The surface this nanobody covers is a mostly helical face of TrmB, a transcriptional regulator from Halobacteria, where hydrophobic side chains lie among charged ones, most of them acidic. The structures and binding effects described here are all inferred by computation, and none has been measured.

Target, possibly one domain of the protein: MGTPPSTAETFECPSCGNLGFGRGEIVCCDRPMERVADTDVGVTQPELDDVMRSVFGMSETELDICLCVMEGGEQTVSELAEQVEYDRSVVSRHLNHLAELGVVDKHRRLLKEGGQVYIYAPNDPDAVRHTLAGAFVTWAREALSLIDSLSREKTEAMVDRETEDAQWRIYQE

Starting nanobody: QVQLQESGGGLVQAGGSLRLSCAASGSVSLIRAVTWYRQAPGKQREWVATMDFLFFINYASSVEGRFTLSRDNAKNTVYLQMNSLKPEDTAVYYCNLRKRKTDYWGQGTQVTVSS

Predicted starting complex, target first:
């Protein structure tokens, strides 16, 4: 059989007009949704680090810490703090956020002398991709709701202006 | 500074394979992305494939399924395996490494696919 698409495609339900995106077939109203052409009018091409900053709140510092884990593998907070030259508490906070996002795995290691230390390591890339994609979809849903509200408010304001006064204030600053 | 050396280009018949290499030296830590571009004569530069800092790999639709990007950390080298080559793949291929806000470019390597 053919290779599945590597990127998600946009779909529209011919019955209700719902929009969706995903890989493969999407069903809505008991029928397959139809593929629709992408629009690139007014859309810039996103870069991953911009997405991570805008969607997930990852600062430049957190991106550097993330890179150190991806390059170096299993590390402690102290080891990472030395590499990035940030305070241990700063590094720990960012590592916890990366673990919450599922980008790094946090686990405990028992020391030979007794005691324990937390180890941070890269998570499986496919698991990371899946988790981040799901989180992005959630973010996009919220963003769409904001856009929908703005469009409705603007339309209502324009209608009110047209019905109230044909002599609009032209000298308004 | 980061210095890049591309290699592996050449002349190949349609349906053949080549493996391009991009070897990095100098300050090679904290690379945010590694990208291959290509430019055919008289055309604008075209994005081919990117490996980002989470090791996600994305390909242009024109090459997906035929090209594979990989890396060898021990050698600080990134590879572009090009299979099922077509005459349309003929171009100079460029490697780009992005650190924070700086892009580093190689000199390019010529790939020519004859029909």

Numbering is sequential along each chain and follows no antibody scheme. At the outset, the binder's CDR2 residues 52 to 56 cover a hydrophobic patch that includes target L48, M52, L67, M70 and V128. Binder R32 in CDR1 and R98 and R100 in CDR3 pair with target carboxylates. Each variant is built on and compared with the current lead, initially the starting nanobody.

## Position 29

S29Y leaves predicted affinity about the same. The CDR1 serine only grazes target E71, and the tyrosine finds no lasting partner. Binder F55 picks up E71, while binder R32 and F53 lose target L67. The ring adds no evident grip and is not kept.

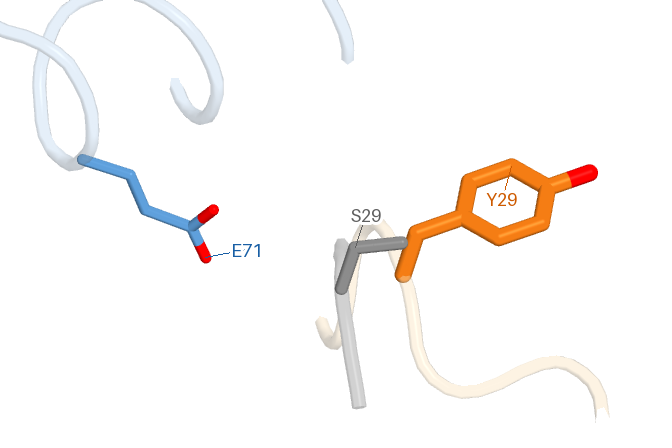
S29Y near target E71, with the old side chain in gray, the new one in orange and target residues in blue. Dashes in these pictures mark polar contacts in a single prediction; only those that persist from model to model count as bonds in the text.

## Position 31

With I31H, computed binding goes down sharply. The isoleucine makes only glancing contact with target L67 and E71, yet the histidine variant cannot be placed reliably on the target. So little contact does not explain the loss, though the isoleucine may help shape CDR1.

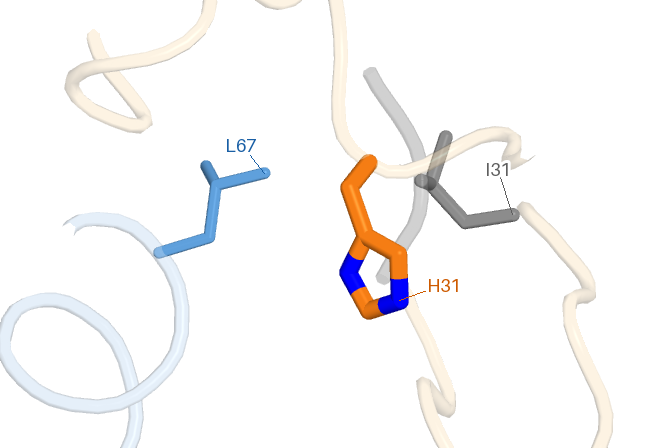
I31H beside target L67.

## Position 52

D52H is predicted to be harmless, but brings no advantage and is not kept. Histidine rests against target L48 as the aspartate does, and binder F56 now reaches L48 too. The negative charge at this CDR2 position therefore seems dispensable.

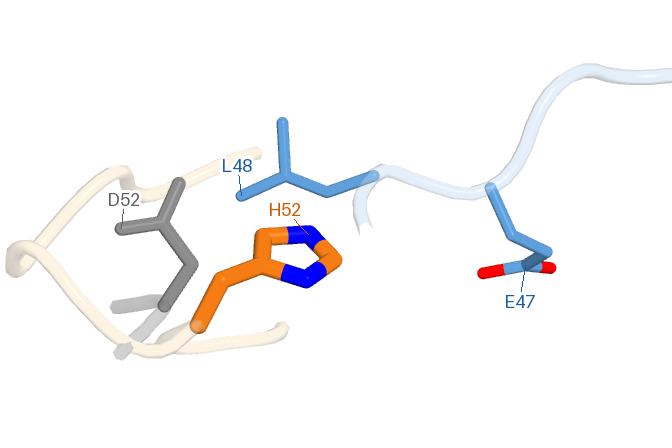
D52H with target E47 and L48.

## Positions 53, 99 and 103

F53L+K99Q+D103Y gives a predicted gain and becomes the current lead. In CDR2, the smaller leucine keeps the phenylalanine's contacts with target L48, D49 and M52 but gives up L63, C66 and L67. Binder F55 adds target E71.

In CDR3, neither lysine nor glutamine at 99 engages the target steadily. At 103, an aspartate with no stable partner becomes a tyrosine that hydrogen-bonds to target E47. Trading a negative charge for a donor makes sense beside an acidic surface, but the gain cannot be assigned to any one substitution.

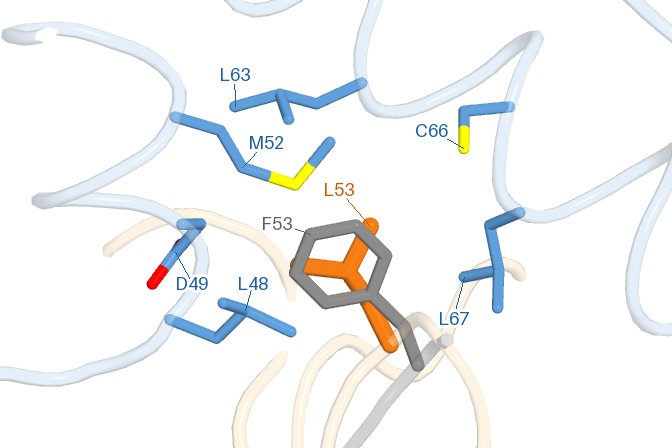
F53L among target L48, D49, M52, L63, C66 and L67.

## Positions 53, 55 and 100

Predicted affinity decreases steeply with L53P+F55G+R100P, and no dependable binding pose emerges. In the current lead, binder L53 sits against target L48, D49 and M52, binder F55 covers M70 and E71, and binder R100 forms a salt bridge with D64. The variant removes hydrophobic bulk and a charge while altering backbone freedom in CDR2 and CDR3. Any of these could be responsible.

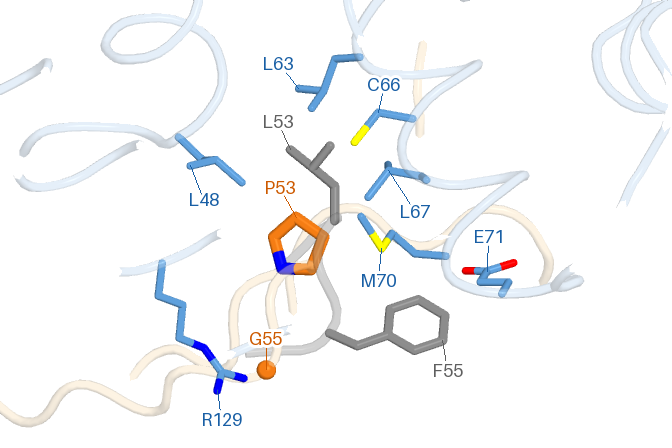
L53P and F55G with target L48, L63, C66, L67, M70 and E71.

## Positions 52, 98 and 100

D52L+R98K+R100Y is predicted to be very damaging. The residues replaced are D52, which touches target L48; R98, which pairs with target E47 and D49; and R100, which pairs with target D64. Lysine preserves the charge at 98, whereas tyrosine removes it at 100. With no trustworthy model of the complex, this variant alone cannot separate their effects.

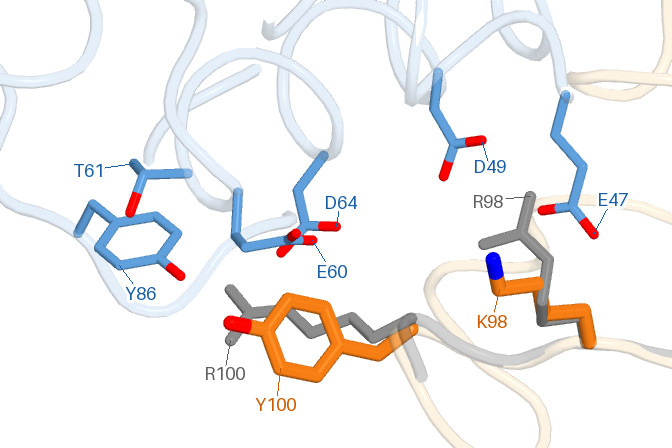
R100Y and R98K, with the variant laid onto the earlier design's pose, near target E47, D49, E60 and D64.

## Position 100

R100Y alone brings a large predicted loss. The arginine forms a salt bridge with target D64, and with tyrosine the pose becomes uncertain. A neutral ring cannot supply that charge pairing, which suggests the position needs a cation. This substitution could by itself account for the previous result.

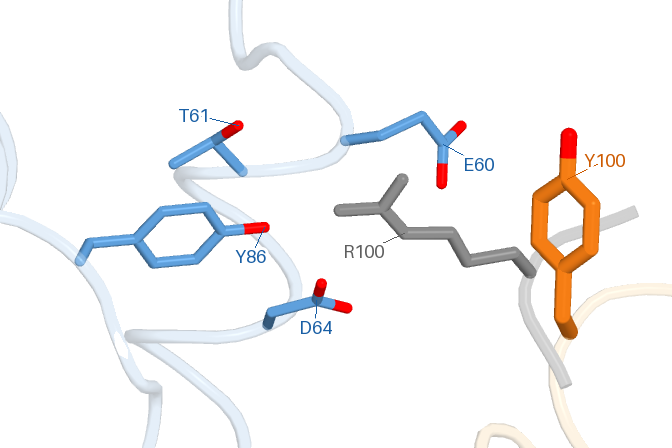
R100Y near target E60, T61, D64 and Y86.

## Positions 32, 52 and 54

Computed binding goes far down with R32Y+D52E+L54F, which yields no credible pose. In the current lead, binder R32 bridges to target D49, E60 and D64, hydrogen-bonds to the E60 backbone and leans on L63, despite the like charge of target R53 nearby. Binder D52 meets target L48, and binder L54 nestles against L48, M52 and M70. Lost charge pairing and added bulk in CDR2 are both plausible causes.

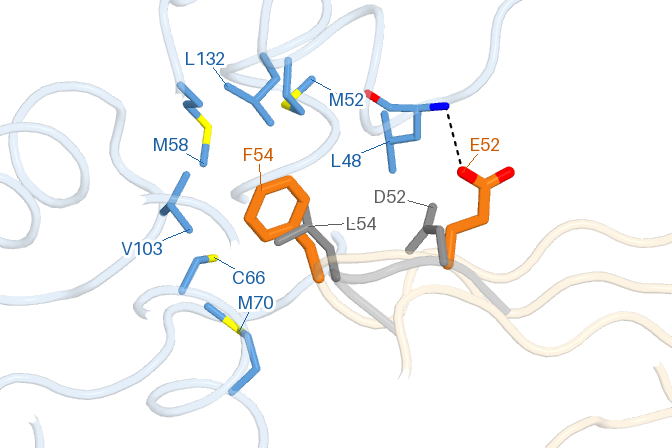
L54F and D52E with target L48, M52, C66, M70, V103 and L132.

## Position 98

Predicted affinity increases with R98K, and the variant becomes the current lead. Lysine keeps the arginine's salt bridges to target E47 and D49 and also lies against E47, although binder L54 loses target M52. The slimmer cation may fit better between these carboxylates. It now seems unlikely that R98K drove the loss with D52L+R98K+R100Y.

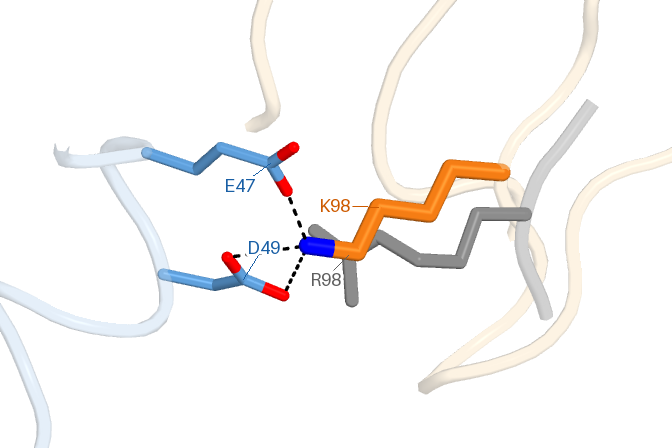
R98K beside target E47 and D49.

## Position 58

N58D is predicted to be strongly harmful. Neither side chain at this CDR2 position touches the target steadily, and the only contact lost is the packing of binder K98 against target E47. That hardly explains so large an effect. Extra negative charge may be unwelcome near an acidic target, or the loop may depend on the asparagine.

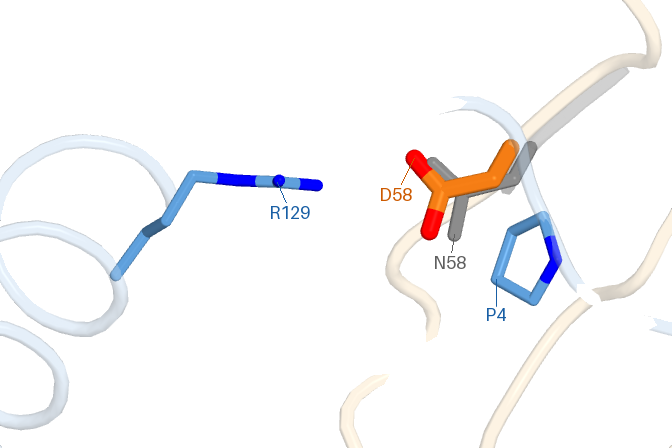
N58D with target P4 and R129.

## Position 52 with glutamine

D52Q produces a predicted loss. Glutamine keeps the contact with target L48 and adds a hydrogen bond to its backbone, but the rest of CDR2 shifts. Binder L53 trades target D49 for L67, binder L54 trades L48 for E71, and binder F55 trades E71 for P125. The new bond apparently does not pay for reseating the loop.

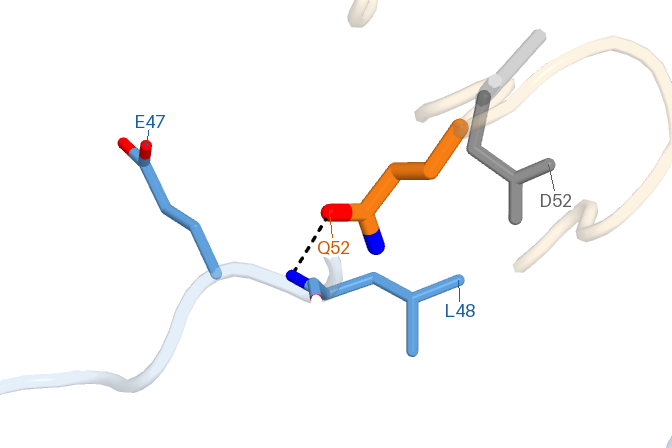
D52Q beside target E47 and L48.

## Position 52 with proline

With D52P, predicted affinity decreases greatly. The aspartate lies against target L48, while the proline variant has no well-defined placement. Since histidine is tolerated here, charge is an unlikely explanation. Proline more probably distorts the backbone leading into the hydrophobic stretch of CDR2.

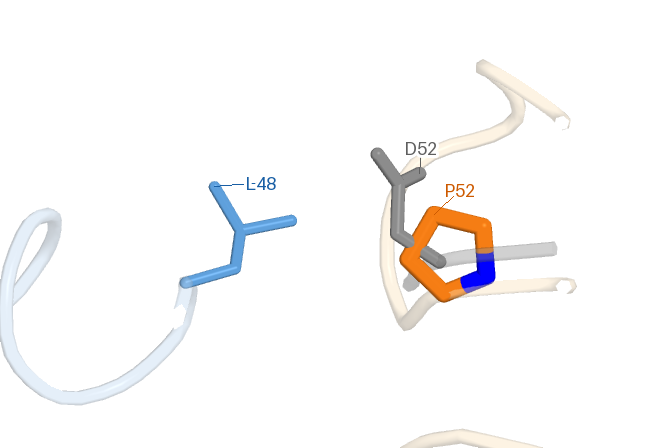
D52P next to target L48.

## Position 56

F56D causes a severe predicted loss. The CDR2 phenylalanine lies across target P125, V128 and R129, and with aspartate the complex is no longer modelled convincingly. Although R129 might seem to invite a carboxylate, this site appears to need a broad nonpolar surface.

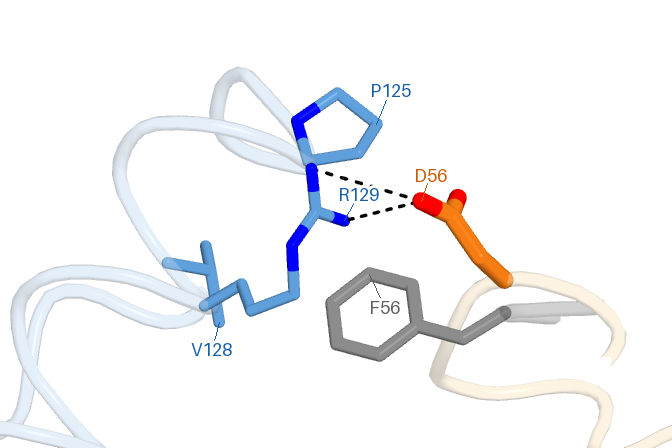
F56D with target P125, V128 and R129.

## Position 53

Computed binding goes up with L53I, making this variant the current lead. Isoleucine holds the contacts that leucine now makes with target L48, D49 and L63, and adds L67. Around it, binder R32 settles against target D49, binder L54 regains M52, and binder K98 gains a salt bridge to D50. The side chains are the same size, so the benefit probably comes from shape, with branching near the backbone seating the loop better.

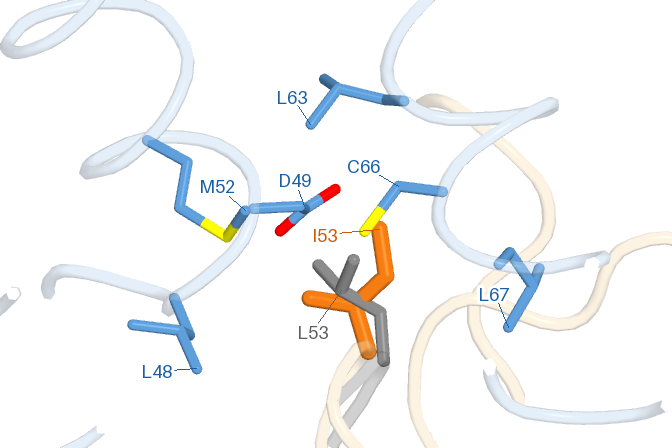
L53I among target L48, D49, M52, L63, C66 and L67.

## Position 56 with tryptophan

F56W is predicted to be tolerated, with no clear gain, so phenylalanine stays. The larger ring retains target V128 and R129, releases P125 and reaches L48 and L132. Together with F56D, this suggests that aromatic cover matters here more than the exact ring.

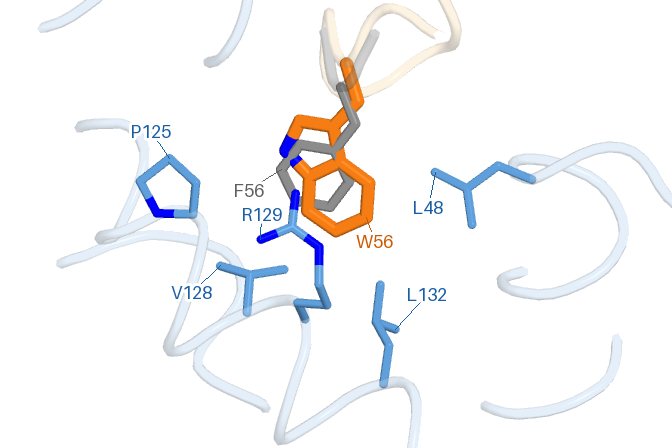
F56W with target L48, P125, V128, R129 and L132.

## Position 54

L54F is predicted to be highly damaging. Like leucine, phenylalanine touches target L48 and M52, but it leaves M70 for C66, V103 and L132. Meanwhile binder I53 loses target L48 and D49, and binder R32 no longer rests against D49. The ring reaches further but seems to lever its neighbours out of place. It may also have contributed to the loss with R32Y+D52E+L54F.

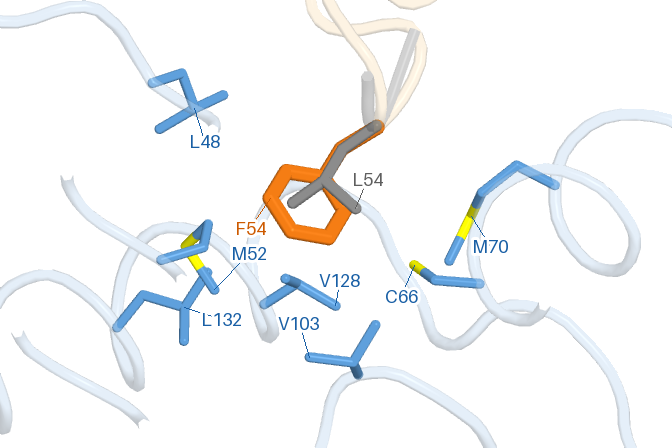
L54F among target L48, M52, C66, M70, V103 and L132.

## Positions 52, 55 and 103

D52G+F55W+Y103F sends computed binding far down. Glycine gives up the aspartate's contact with target L48. Tryptophan at 55 keeps target M70 but moves from L67 and E71 toward P125 and V128. Phenylalanine at 103 lacks the hydroxyl and loses both the hydrogen bond and the packing with target E47. Binder I53 also loses target D49 and L63, and binder L54 loses L48. The disruption is widespread, and no single substitution can be blamed.

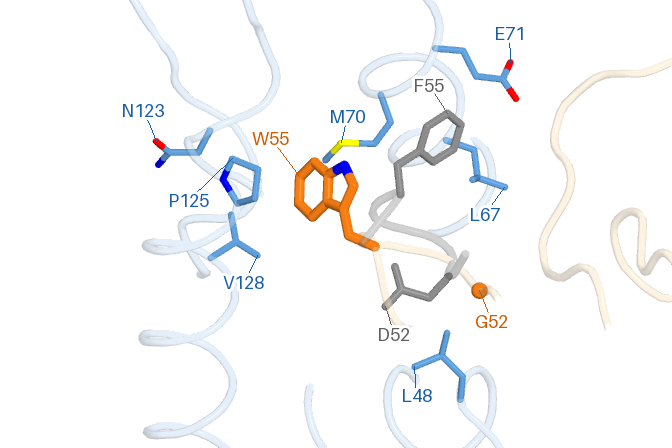
F55W and D52G with target L48, L67, M70, E71, P125 and V128.

## Positions 32, 55 and 103

Predicted affinity decreases with R32Y+F55P+Y103L. Tyrosine at 32 keeps the arginine's packing with target D49 and L63 and its bond to the E60 backbone. It adds L67 and a hydrogen bond to D64, but forfeits the salt bridges. Proline at 55 abandons target L67, M70 and E71, and leucine at 103 abandons E47. Binder I53 slips off target L48 and D49, and binder F56 off P125. Tyrosine can thus be modelled at 32, though its own cost is unresolved.

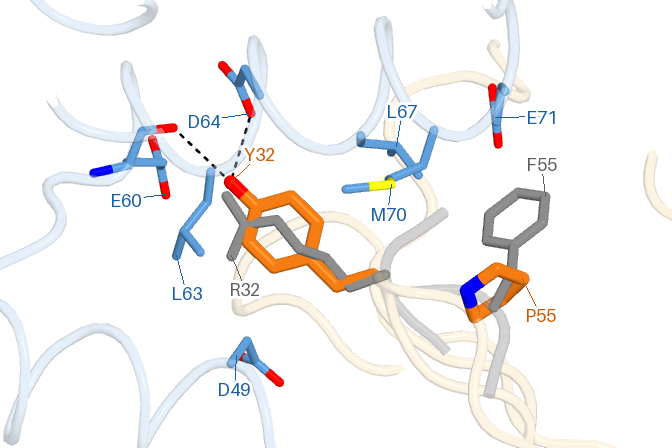
R32Y and F55P with target D49, E60, L63, D64, L67, M70 and E71.

## What the predictions favor

The best design overall is the L53I variant, which carries F53I+R98K+K99Q+D103Y relative to the start. Its predicted affinity is far higher than the starting nanobody's, although the modelled interface is only moderately confident.

Final nanobody: QVQLQESGGGLVQAGGSLRLSCAASGSVSLIRAVTWYRQAPGKQREWVATMDILFFINYASSVEGRFTLSRDNAKNTVYLQMNSLKPEDTAVYYCNLKQRKTYYWGQGTQVTVSS

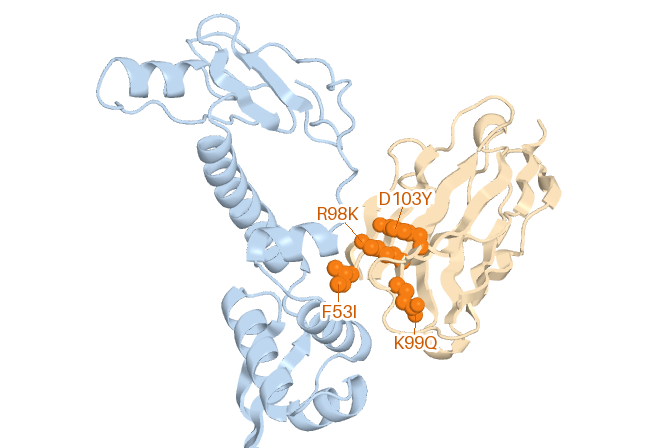
The whole final complex, with the target in pale blue, the binder in pale orange and side chains that differ from the start as orange spheres.

The predictions favor a closely fitted hydrophobic CDR2. Binder position 53 does best with isoleucine, against target L48, D49, L63 and L67. Position 54 prefers leucine to phenylalanine, against L48, M52 and M70. Position 56 wants an aromatic ring over V128 and R129. Binder F55, covering L67, M70 and E71, is worth keeping, although it is only ever replaced in combination.

Around this patch, the models favor cations facing the target's carboxylates: lysine at 98 for E47, D49 and D50, and arginine at 100 for D64. Binder R32, paired with D49, E60 and D64, and binder Y103, bonded to E47, also look useful, but neither is tested alone. Further salt bridges in the final model join binder K101 to target E60 and binder R71 to target E71.

The substitutions to avoid, by these predictions, are aspartate at 56 or 58, histidine at 31, phenylalanine at 54, tyrosine at 100, and proline or glutamine at 52. A new contact is a poor guide when it comes with displaced neighbours, and residues with little direct contact can still matter greatly to computed binding.